# Exploring a nanobody interface on FliW

A phenylalanine near the C-terminus of FliW, a flagellar assembly factor from Clostridiaceae, sat against both the framework and the binding loops of the starting nanobody. Beside it, the site ran across strands rich in nonpolar side chains, edged by loops bearing aromatic and acidic residues. Every structure here was predicted, and every verdict on binding came from calculations on those structures, not from experiment.

The target sequence: MVIDSKFFGQIEAADEDIIYFEEGLLGLEDVKKFILVDIEGESSFKCLQSADSQEIAFIVISPWEVEEGYQVDIDDEELITLQDNDLSDIFIYSIVTLSQDKMTANLIGPIILNTKTKRGKQIVLNNSKYTTKHIIKYFAKKE

The starting nanobody: QVQLQESGGGLVQAGGSLRLSCAASGNFLLGLAMGWYRQAPGKEREFVAAIFINGEKSYADSVKGRFTISRDNAKNTVYLQMNSLKPEDTAVYYCASIFVDYWGQGTQVTVSS

Backbone model:
Amino acid sequence: MVIDSKFFGQIEAADEDIIYFEEGLLGLEDVKKFILVDIEGESSFKCLQSADSQEIAFIVISPWEVEEGYQVDIDDEELITLQDNDLSDIFIYSIVTLSQDKMTANLIGPIILNTKTKRGKQIVLNNSKYTTKHIIKYFAKKE
Amino acid sequence: QVQLQESGGGLVQAGGSLRLSCAASGNFLLGLAMGWYRQAPGKEREFVAAIFINGEKSYADSVKGRFTISRDNAKNTVYLQMNSLKPEDTAVYYCASIFVDYWGQGTQVTVSS
Repeated sequence: MVIDSKFFGQIEAADEDIIYFEEGLLGLEDVKKFILVDIEGESSFKCLQSADSQEIAFIVISPWEVEEGYQVDIDDEELITLQDNDLSDIFIYSIVTLSQDKMTANLIGPIILNTKTKRGKQIVLNNSKYTTKHIIKYFAKKE
Repeated sequence: QVQLQESGGGLVQAGGSLRLSCAASGNFLLGLAMGWYRQAPGKEREFVAAIFINGEKSYADSVKGRFTISRDNAKNTVYLQMNSLKPEDTAVYYCASIFVDYWGQGTQVTVSS
């Protein structure tokens, strides 16, 4: 199948590449189908592109790449939405955003993907020592 | 190799508008993040605007609401639309590929009273 992206053009995808977010994302509950797209020249960042809305895409990164001691507890009820497989099938991403002169990661609201069932969910950490704007990079050069 | 070429600078009266362009050439594809920076004489280079490959944008507070960054991936070009220009916007403006740390040579913008 072909997925249109305003940012990547036409993306060839198999049906098994589609990740289903039954509850969507926070603030985008009606957008439920995504594909994870590699970004040319980047090994750490990926793009989570809506399969149905060509103008909706998120830049994501593994939170452990920006916070080595990152901890996430996934409740059993959250695993049910992911069609409950063992944790070895779980991958976790943080949404990356721009904030003035900084690139930041939302470490409080990670995206949980089950790679076996192709299901995804965004959760909000309850007892978080994290921030929604964890700094990855300043755009201005430090002297 | 990557070449970034800025254009569109010049002299403009306060309250006026300019559109800067930054064309990338060679085998360079606009990367994850492109940006505009500026440097006035005797001052440090400062961030103006950034744009992600997914179209997300960010601005310095001093230009928010007046400047708009955009990118056209098919034309391999980044733009900075500058409206309601003020004398304090006078600077050399640089286009940059943020993660590769590569910069153009800059274009002068001068805003007169």

Residues are numbered sequentially along each chain, not by an antibody scheme. Each mutant was made from the running best, initially the starting design, and compared with it.

## Leucine 32 to serine and serine 58 to asparagine

The binder's Leu32, in CDR1, touched the target's Glu42, Phe45 and Ile59. Its Ser58, in CDR2, lay against the target's Leu98 and Gln100 and hydrogen-bonded to the Gln100 backbone. Replacing both was predicted to be damaging, and no reliable complex emerged. Lost nonpolar surface at 32 or crowding at 58 could have been responsible.

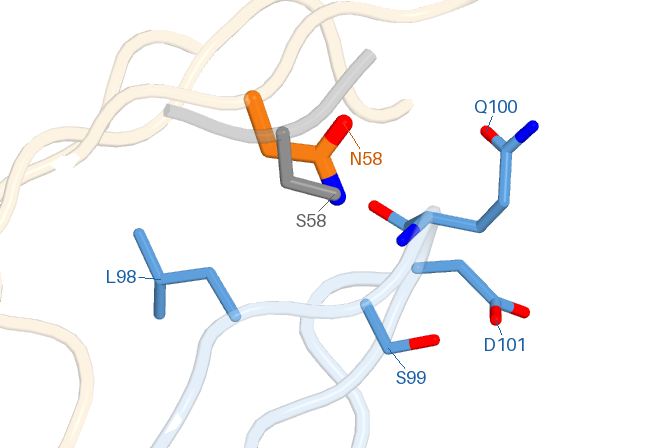
Serine 58 to asparagine near target Leu98, Ser99, Gln100 and Asp101, with the old side chain gray, the new one orange and target residues blue. Here and below, any dashes link polar atoms that lie close in one sampled model; only those that persist from model to model count as bonds in the text.

## Alanine 50 to leucine

Ala50, in the binder's CDR2, rested against the target's Phe139. The calculation strongly disfavored leucine here and could not place the mutant with confidence. There may have been room for little more than a methyl group.

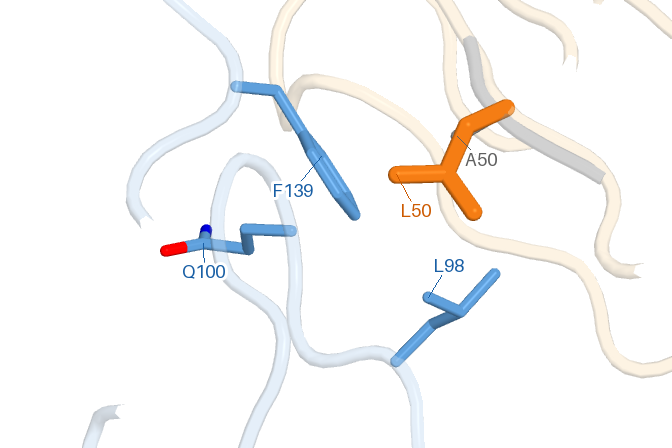
Alanine 50 to leucine, overlaid on the earlier pose, with target Leu98, Gln100 and Phe139.

## Glycine 55 to arginine

Gly55, also in CDR2, only grazed the target's Phe7. The arginine mutant was predicted to bind more weakly, and its position on FliW was uncertain. A charged side chain may have been a poor neighbor for that aromatic ring.

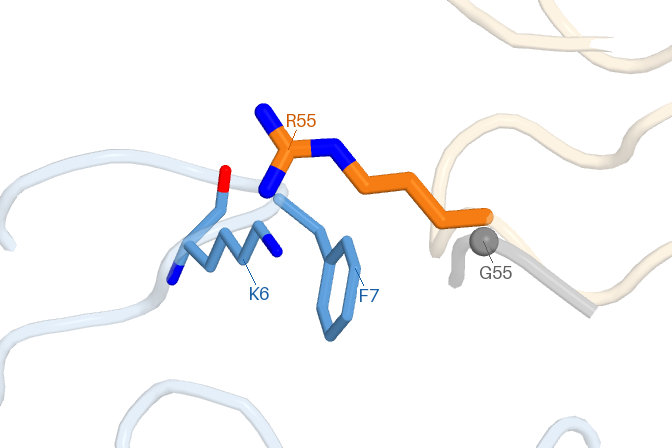
Glycine 55 to arginine, overlaid on the earlier pose, with target Lys6 and Phe7.

## Leucine 32 to phenylalanine and isoleucine 51 to proline

The binder's Leu32 met the target's Glu42, Phe45 and Ile59, while Ile51 in CDR2 just brushed the target's Leu98. Together the mutations were predicted to be very harmful, leaving no dependable model. Proline lacks a backbone NH and could have distorted the start of CDR2, but the bulkier ring at 32 was also a suspect.

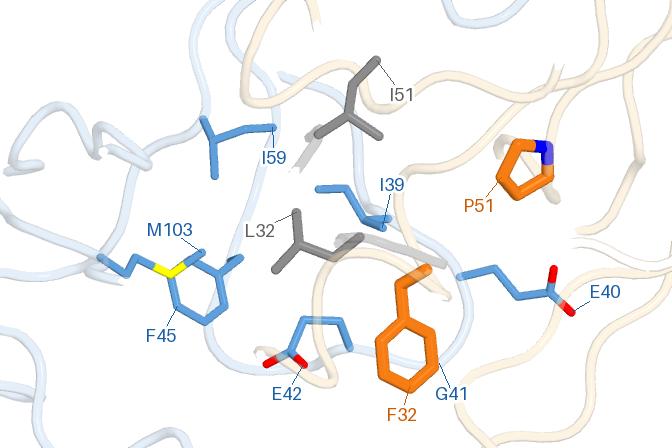
Leucine 32 to phenylalanine and isoleucine 51 to proline, with target residues including Glu42, Phe45, Ile59 and Met103.

## Serine 58 to glutamine

This mutant changed only the binder's Ser58, the residue hydrogen-bonded to the backbone of target Gln100. It was predicted to bind far more weakly, with no trustworthy docking. Glutamine can form hydrogen bonds too, so length was the likelier problem: serine could reach that backbone from close range without crowding it.

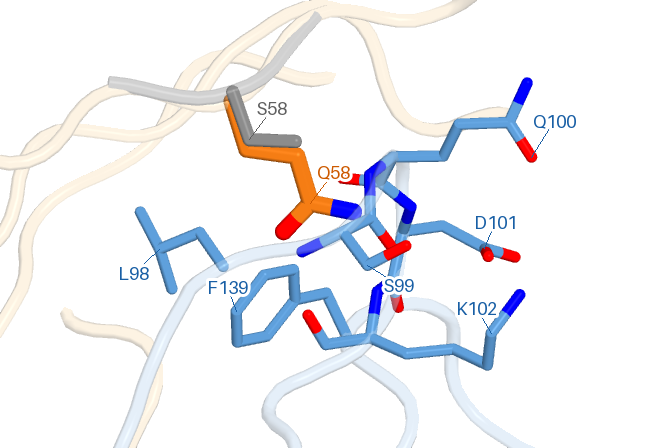
Serine 58 to glutamine, overlaid on the earlier pose, with target residues including Leu98, Gln100, Asp101 and Phe139.

## Leucine 32 to glutamine and lysine 57 to tyrosine

The binder's Leu32 lay on the target's Glu42, Phe45 and Ile59, and Lys57 in CDR2 had only a glancing contact with the target's Leu98. The pair was heavily disfavored by the calculation, and the binding mode was unresolved. An amide on a mostly nonpolar patch was a plausible cause, though this mutant could not separate the mutations.

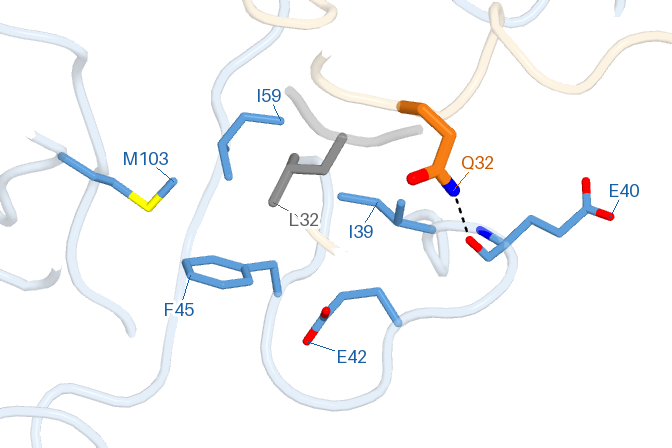
Leucine 32 to glutamine, with target residues including Ile39, Glu42, Phe45 and Ile59.

## Glycine 55 to asparagine

Asparagine replaced the binder's Gly55, at the fringe of the target's Phe7. The mutation was predicted to be severely damaging and gave no credible arrangement of the two chains. As with arginine, a polar group may have suited this spot poorly, but so faint an original contact did not explain so large an effect.

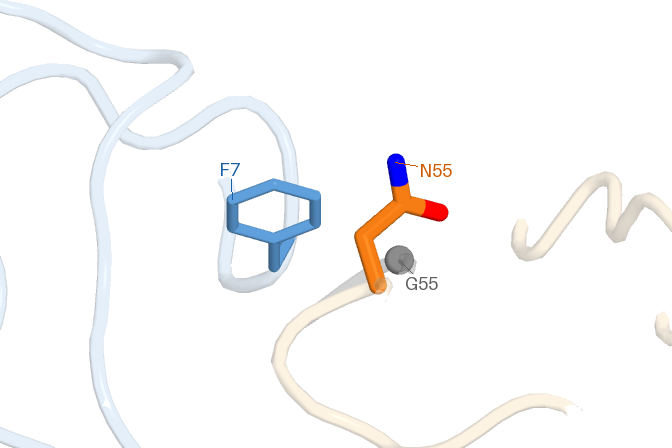
Glycine 55 to asparagine, overlaid on the earlier pose, with target Phe7.

## Phenylalanine 52 to methionine

Phe52, in the binder's CDR2, pressed on the target's Val96, Thr97, Leu98 and Met103. With methionine, the nanobody was predicted to bind much more tightly, and this mutant became the running best.

Met52 kept those partners and also reached the target's Ile59, while the binder's Asn54 lost touch with Phe7. A flexible, unbranched side chain probably followed the nonpolar surface of these strands better than a rigid ring.

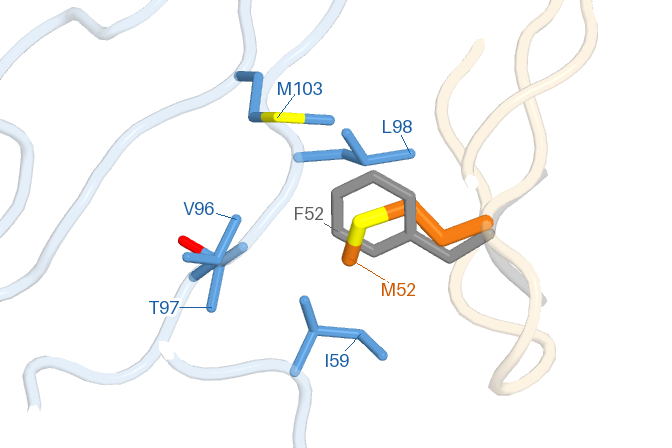
Phenylalanine 52 to methionine, with target Ile59, Val96, Thr97, Leu98 and Met103.

## Alanine 33 to leucine

Ala33, in the binder's CDR1, scarcely reached the target's Met103. Leucine was predicted to be advantageous and joined Met52 in the running best.

Leu33 settled against the target's Leu98, Lys102 and Met103, apparently filling space that alanine had left empty. Next door, the binder's Leu32 traded its contact with Ile59 for one with Ile39.

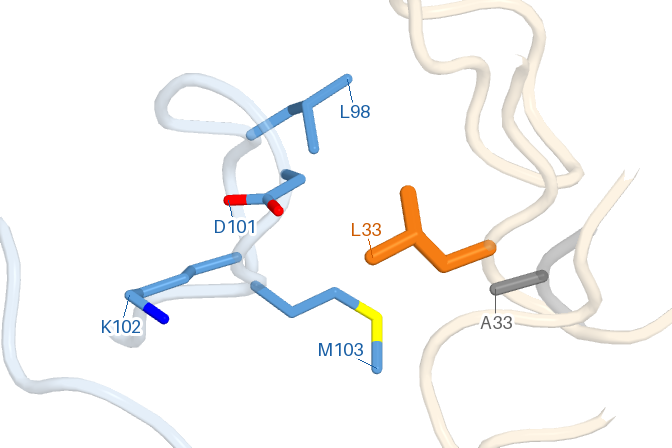
Alanine 33 to leucine, with target Leu98, Asp101, Lys102 and Met103.

## Glutamate 56 to arginine and serine 58 to alanine

The binder's Glu56 lay along the target's Thr97 and Leu98 and hydrogen-bonded to the Leu98 backbone, much as Ser58 did to Gln100. The double mutant was predicted to be very harmful and could not be docked convincingly. Reversing a charge and removing a hydroxyl may have disrupted this row of backbone bonds, though each mutation's share was unknown.

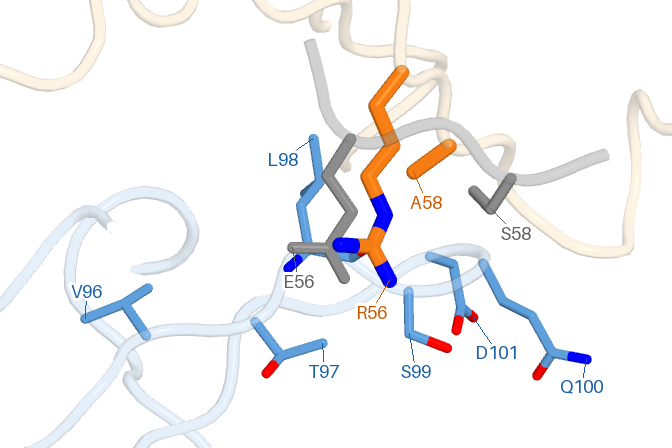
Glutamate 56 to arginine and serine 58 to alanine, with target residues Val96 through Asp101.

## Phenylalanine 99 to glutamine

In the running best, Phe99 of the binder's CDR3 touched the target's Phe45, Met103, Ile136, Tyr138 and Phe139. Glutamine was predicted to be tolerated but brought no gain, so it was not kept.

Gln99 retained only Met103 and Tyr138, and the binder's Ile98 picked up the target's Asp101. The ring's wider contacts seemed to contribute less than their spread suggested.

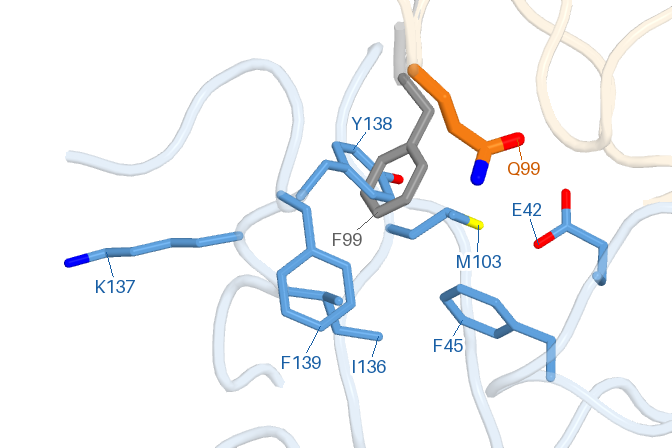
Phenylalanine 99 to glutamine, with target residues including Phe45, Met103, Ile136, Tyr138 and Phe139.

## Leucine 29 to asparagine

Leu29, in the binder's CDR1, leaned on the target's Glu40. The calculation rated asparagine about equal, and the running best stood. Asn29 hydrogen-bonded to Glu40, so a polar contact seemingly made up for the lost nonpolar one.

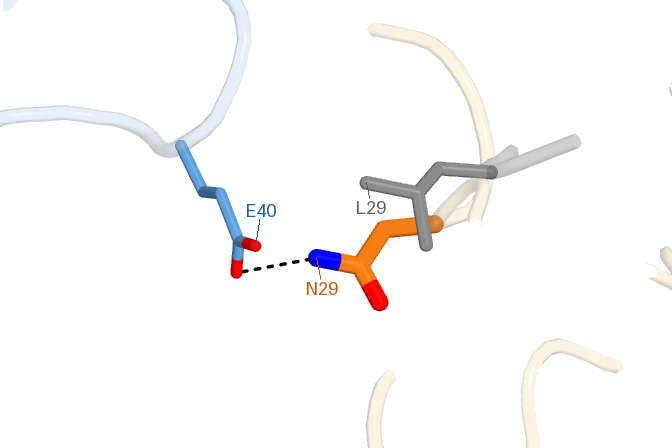
Leucine 29 to asparagine, with target Glu40.

## Leucine 32 to valine and phenylalanine 99 to tyrosine

The binder's Leu32 now touched the target's Ile39, Glu42, Phe45 and Met103, and Phe99 spanned Phe45, Met103, Ile136, Tyr138 and Phe139. This pair was favored by the calculation, and both mutations entered the running best.

Val32 kept its predecessor's partners except Ile39, which the binder's Ile53 picked up. Tyr99 hydrogen-bonded to the backbones of the target's Met103 and Ile136 and lay against those residues, Lys137 and Tyr138. Its hydroxyl offered an attractive explanation, but neither mutation was tested alone.

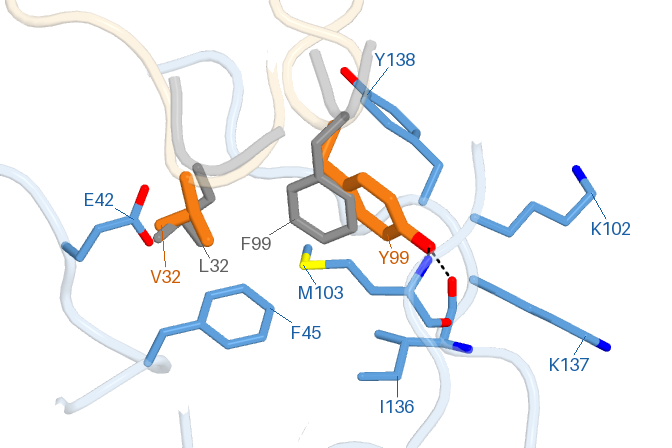
Leucine 32 to valine and phenylalanine 99 to tyrosine, with target residues including Glu42, Phe45, Met103, Ile136 and Tyr138.

## Glycine 55 to phenylalanine

The binder's Gly55 still only skimmed the target's Phe7. Phenylalanine was predicted to be harmless, with no advantage, and was not carried forward.

Both Phe55 and the binder's Asn54 made contact with Phe7. Size alone therefore seemed not to explain the arginine and asparagine results. Polarity might have, although those mutants were built on the starting design.

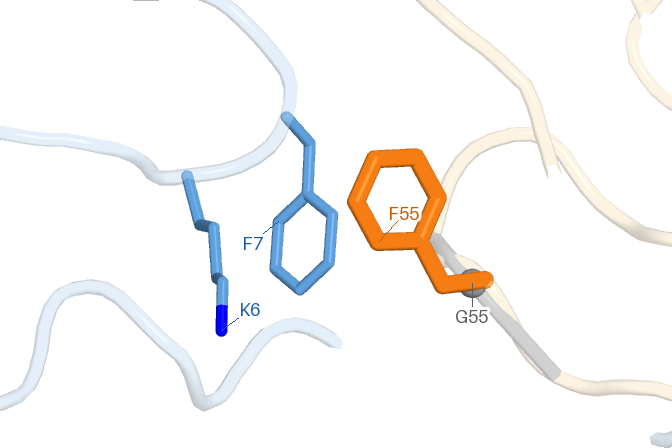
Glycine 55 to phenylalanine, with target Lys6 and Phe7.

## Tyrosine 59 to methionine

Tyr59, in the binder's CDR2, used its backbone to hydrogen-bond to the target's Gln100. Methionine left predicted binding about the same and was set aside. Met59 had only marginal contact with Gln100, suggesting that neither the ring nor that bond was essential.

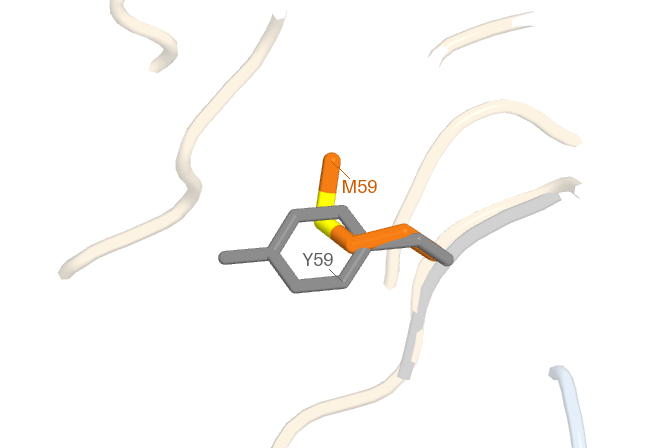
Tyrosine 59 to methionine, with no target residue near enough to be drawn.

## Alanine 50 to tyrosine

By now the binder's Ala50 lightly touched the target's Leu98, Gln100 and Asp101. The tyrosine mutant was predicted to bind far more weakly and was dropped.

Tyr50 did contact Leu98 and Asp101 and hydrogen-bonded to the Asp101 backbone, and the binder's Ile98 and Tyr99 gained Tyr138 and Phe45, respectively. However, the binder's Val32 lost Met103, Leu33 lost Lys102, and Tyr37 lost its hydrogen bond to the target's Asp101. As suspected for leucine, extra bulk here probably displaced the surrounding interface.

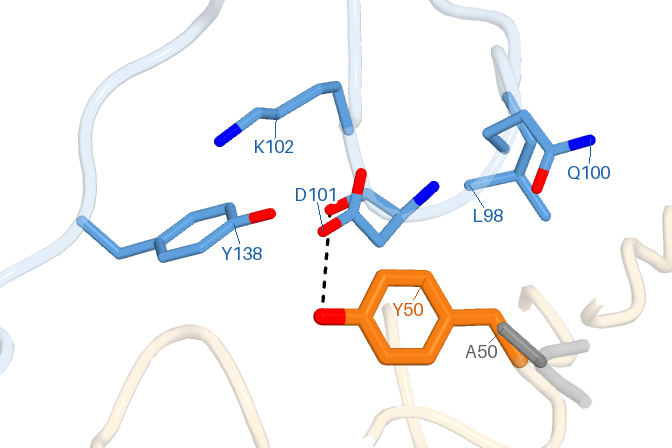
Alanine 50 to tyrosine, with target Leu98, Gln100, Asp101, Lys102 and Tyr138.

## Isoleucine 53 to methionine

Ile53, in the binder's CDR2, nestled among the target's Phe8, Ile39 and Ile59. The calculation was indifferent to methionine, so isoleucine stayed. Met53 held Phe8 and Ile39 but not Ile59, and either nonpolar shape appeared adequate for this patch.

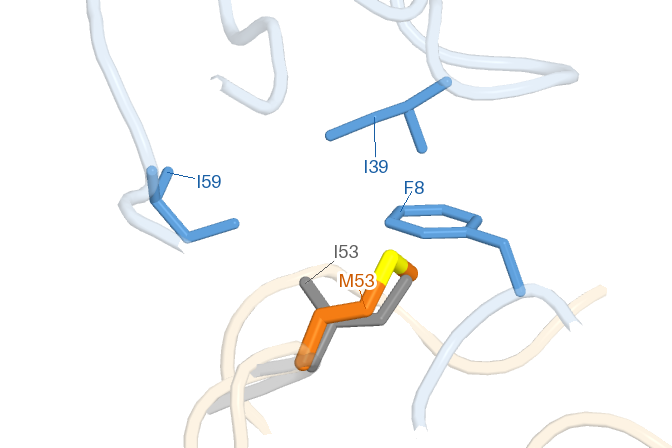
Isoleucine 53 to methionine, with target Phe8, Ile39 and Ile59.

## Lysine 57 to tyrosine

The binder's Lys57, in faint contact with the target's Leu98, was changed on its own. Tyrosine was predicted to be tolerated, without improving on the running best.

Tyr57 remained just as peripheral, while the binder's Glu56 lost its contacts with Thr97 and Leu98, including the backbone hydrogen bond. That bond thus looked dispensable here. The result also pointed toward glutamine at 32 as the trouble in the earlier pairing, although the background had changed.

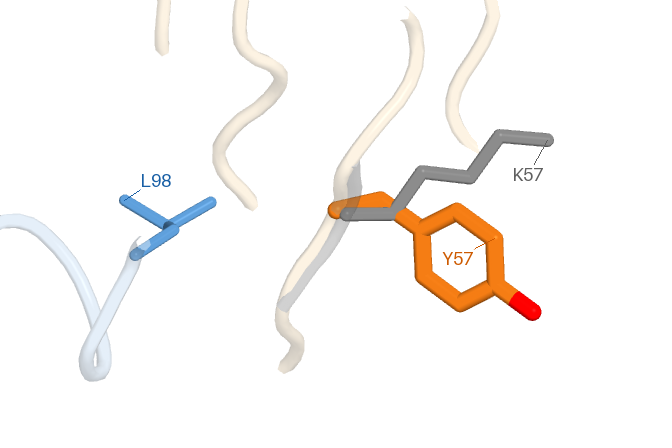
Lysine 57 to tyrosine, with target Leu98.

## The final design and what FliW wants

The best design overall carried phenylalanine 52 to methionine, alanine 33 to leucine, leucine 32 to valine and phenylalanine 99 to tyrosine. It was predicted to bind far more tightly than the start, with a confidently modelled interface.

Its sequence: QVQLQESGGGLVQAGGSLRLSCAASGNFLLGVLMGWYRQAPGKEREFVAAIMINGEKSYADSVKGRFTISRDNAKNTVYLQMNSLKPEDTAVYYCASIYVDYWGQGTQVTVSS

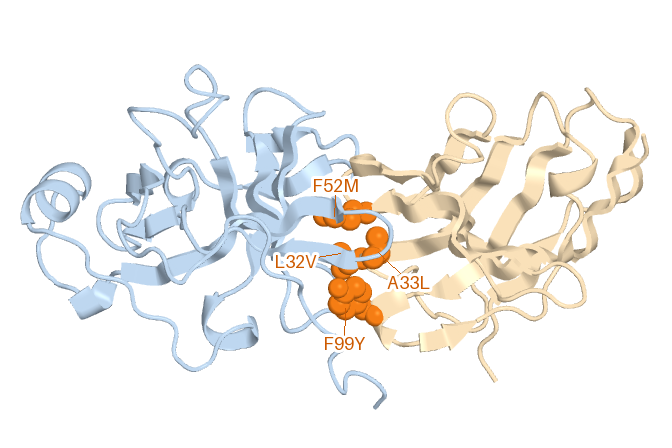
The final complex, with FliW pale blue, the nanobody pale orange and side chains that differ from the start as orange spheres.

The predictions favored aliphatic side chains over the target's Ile59, Val96, Leu98 and Met103: flexible methionine at binder position 52 and leucine at 33. Beside them, they favored valine at 32 together with tyrosine at 99, which reached the backbones of the target's Met103 and Ile136. The target's Phe139, so prominent at first, was no longer among the main contacts.

Along the target's Leu98 to Asp101, the calculations favored a small residue at binder position 50 and serine at 58, with the framework's Tyr37 hydrogen-bonded to that aspartate. Position 53 accepted either isoleucine or methionine against the target's Phe8 and Ile39, and positions 29, 57 and 59 each tolerated the single substitution tried.

What the predictions disfavored was bulk at binder position 50, a longer side chain at 58, and arginine or asparagine at 55. Serine, glutamine or phenylalanine at 32, proline at 51 and arginine at 56 also warranted caution, though each appeared only in a disfavored double mutant.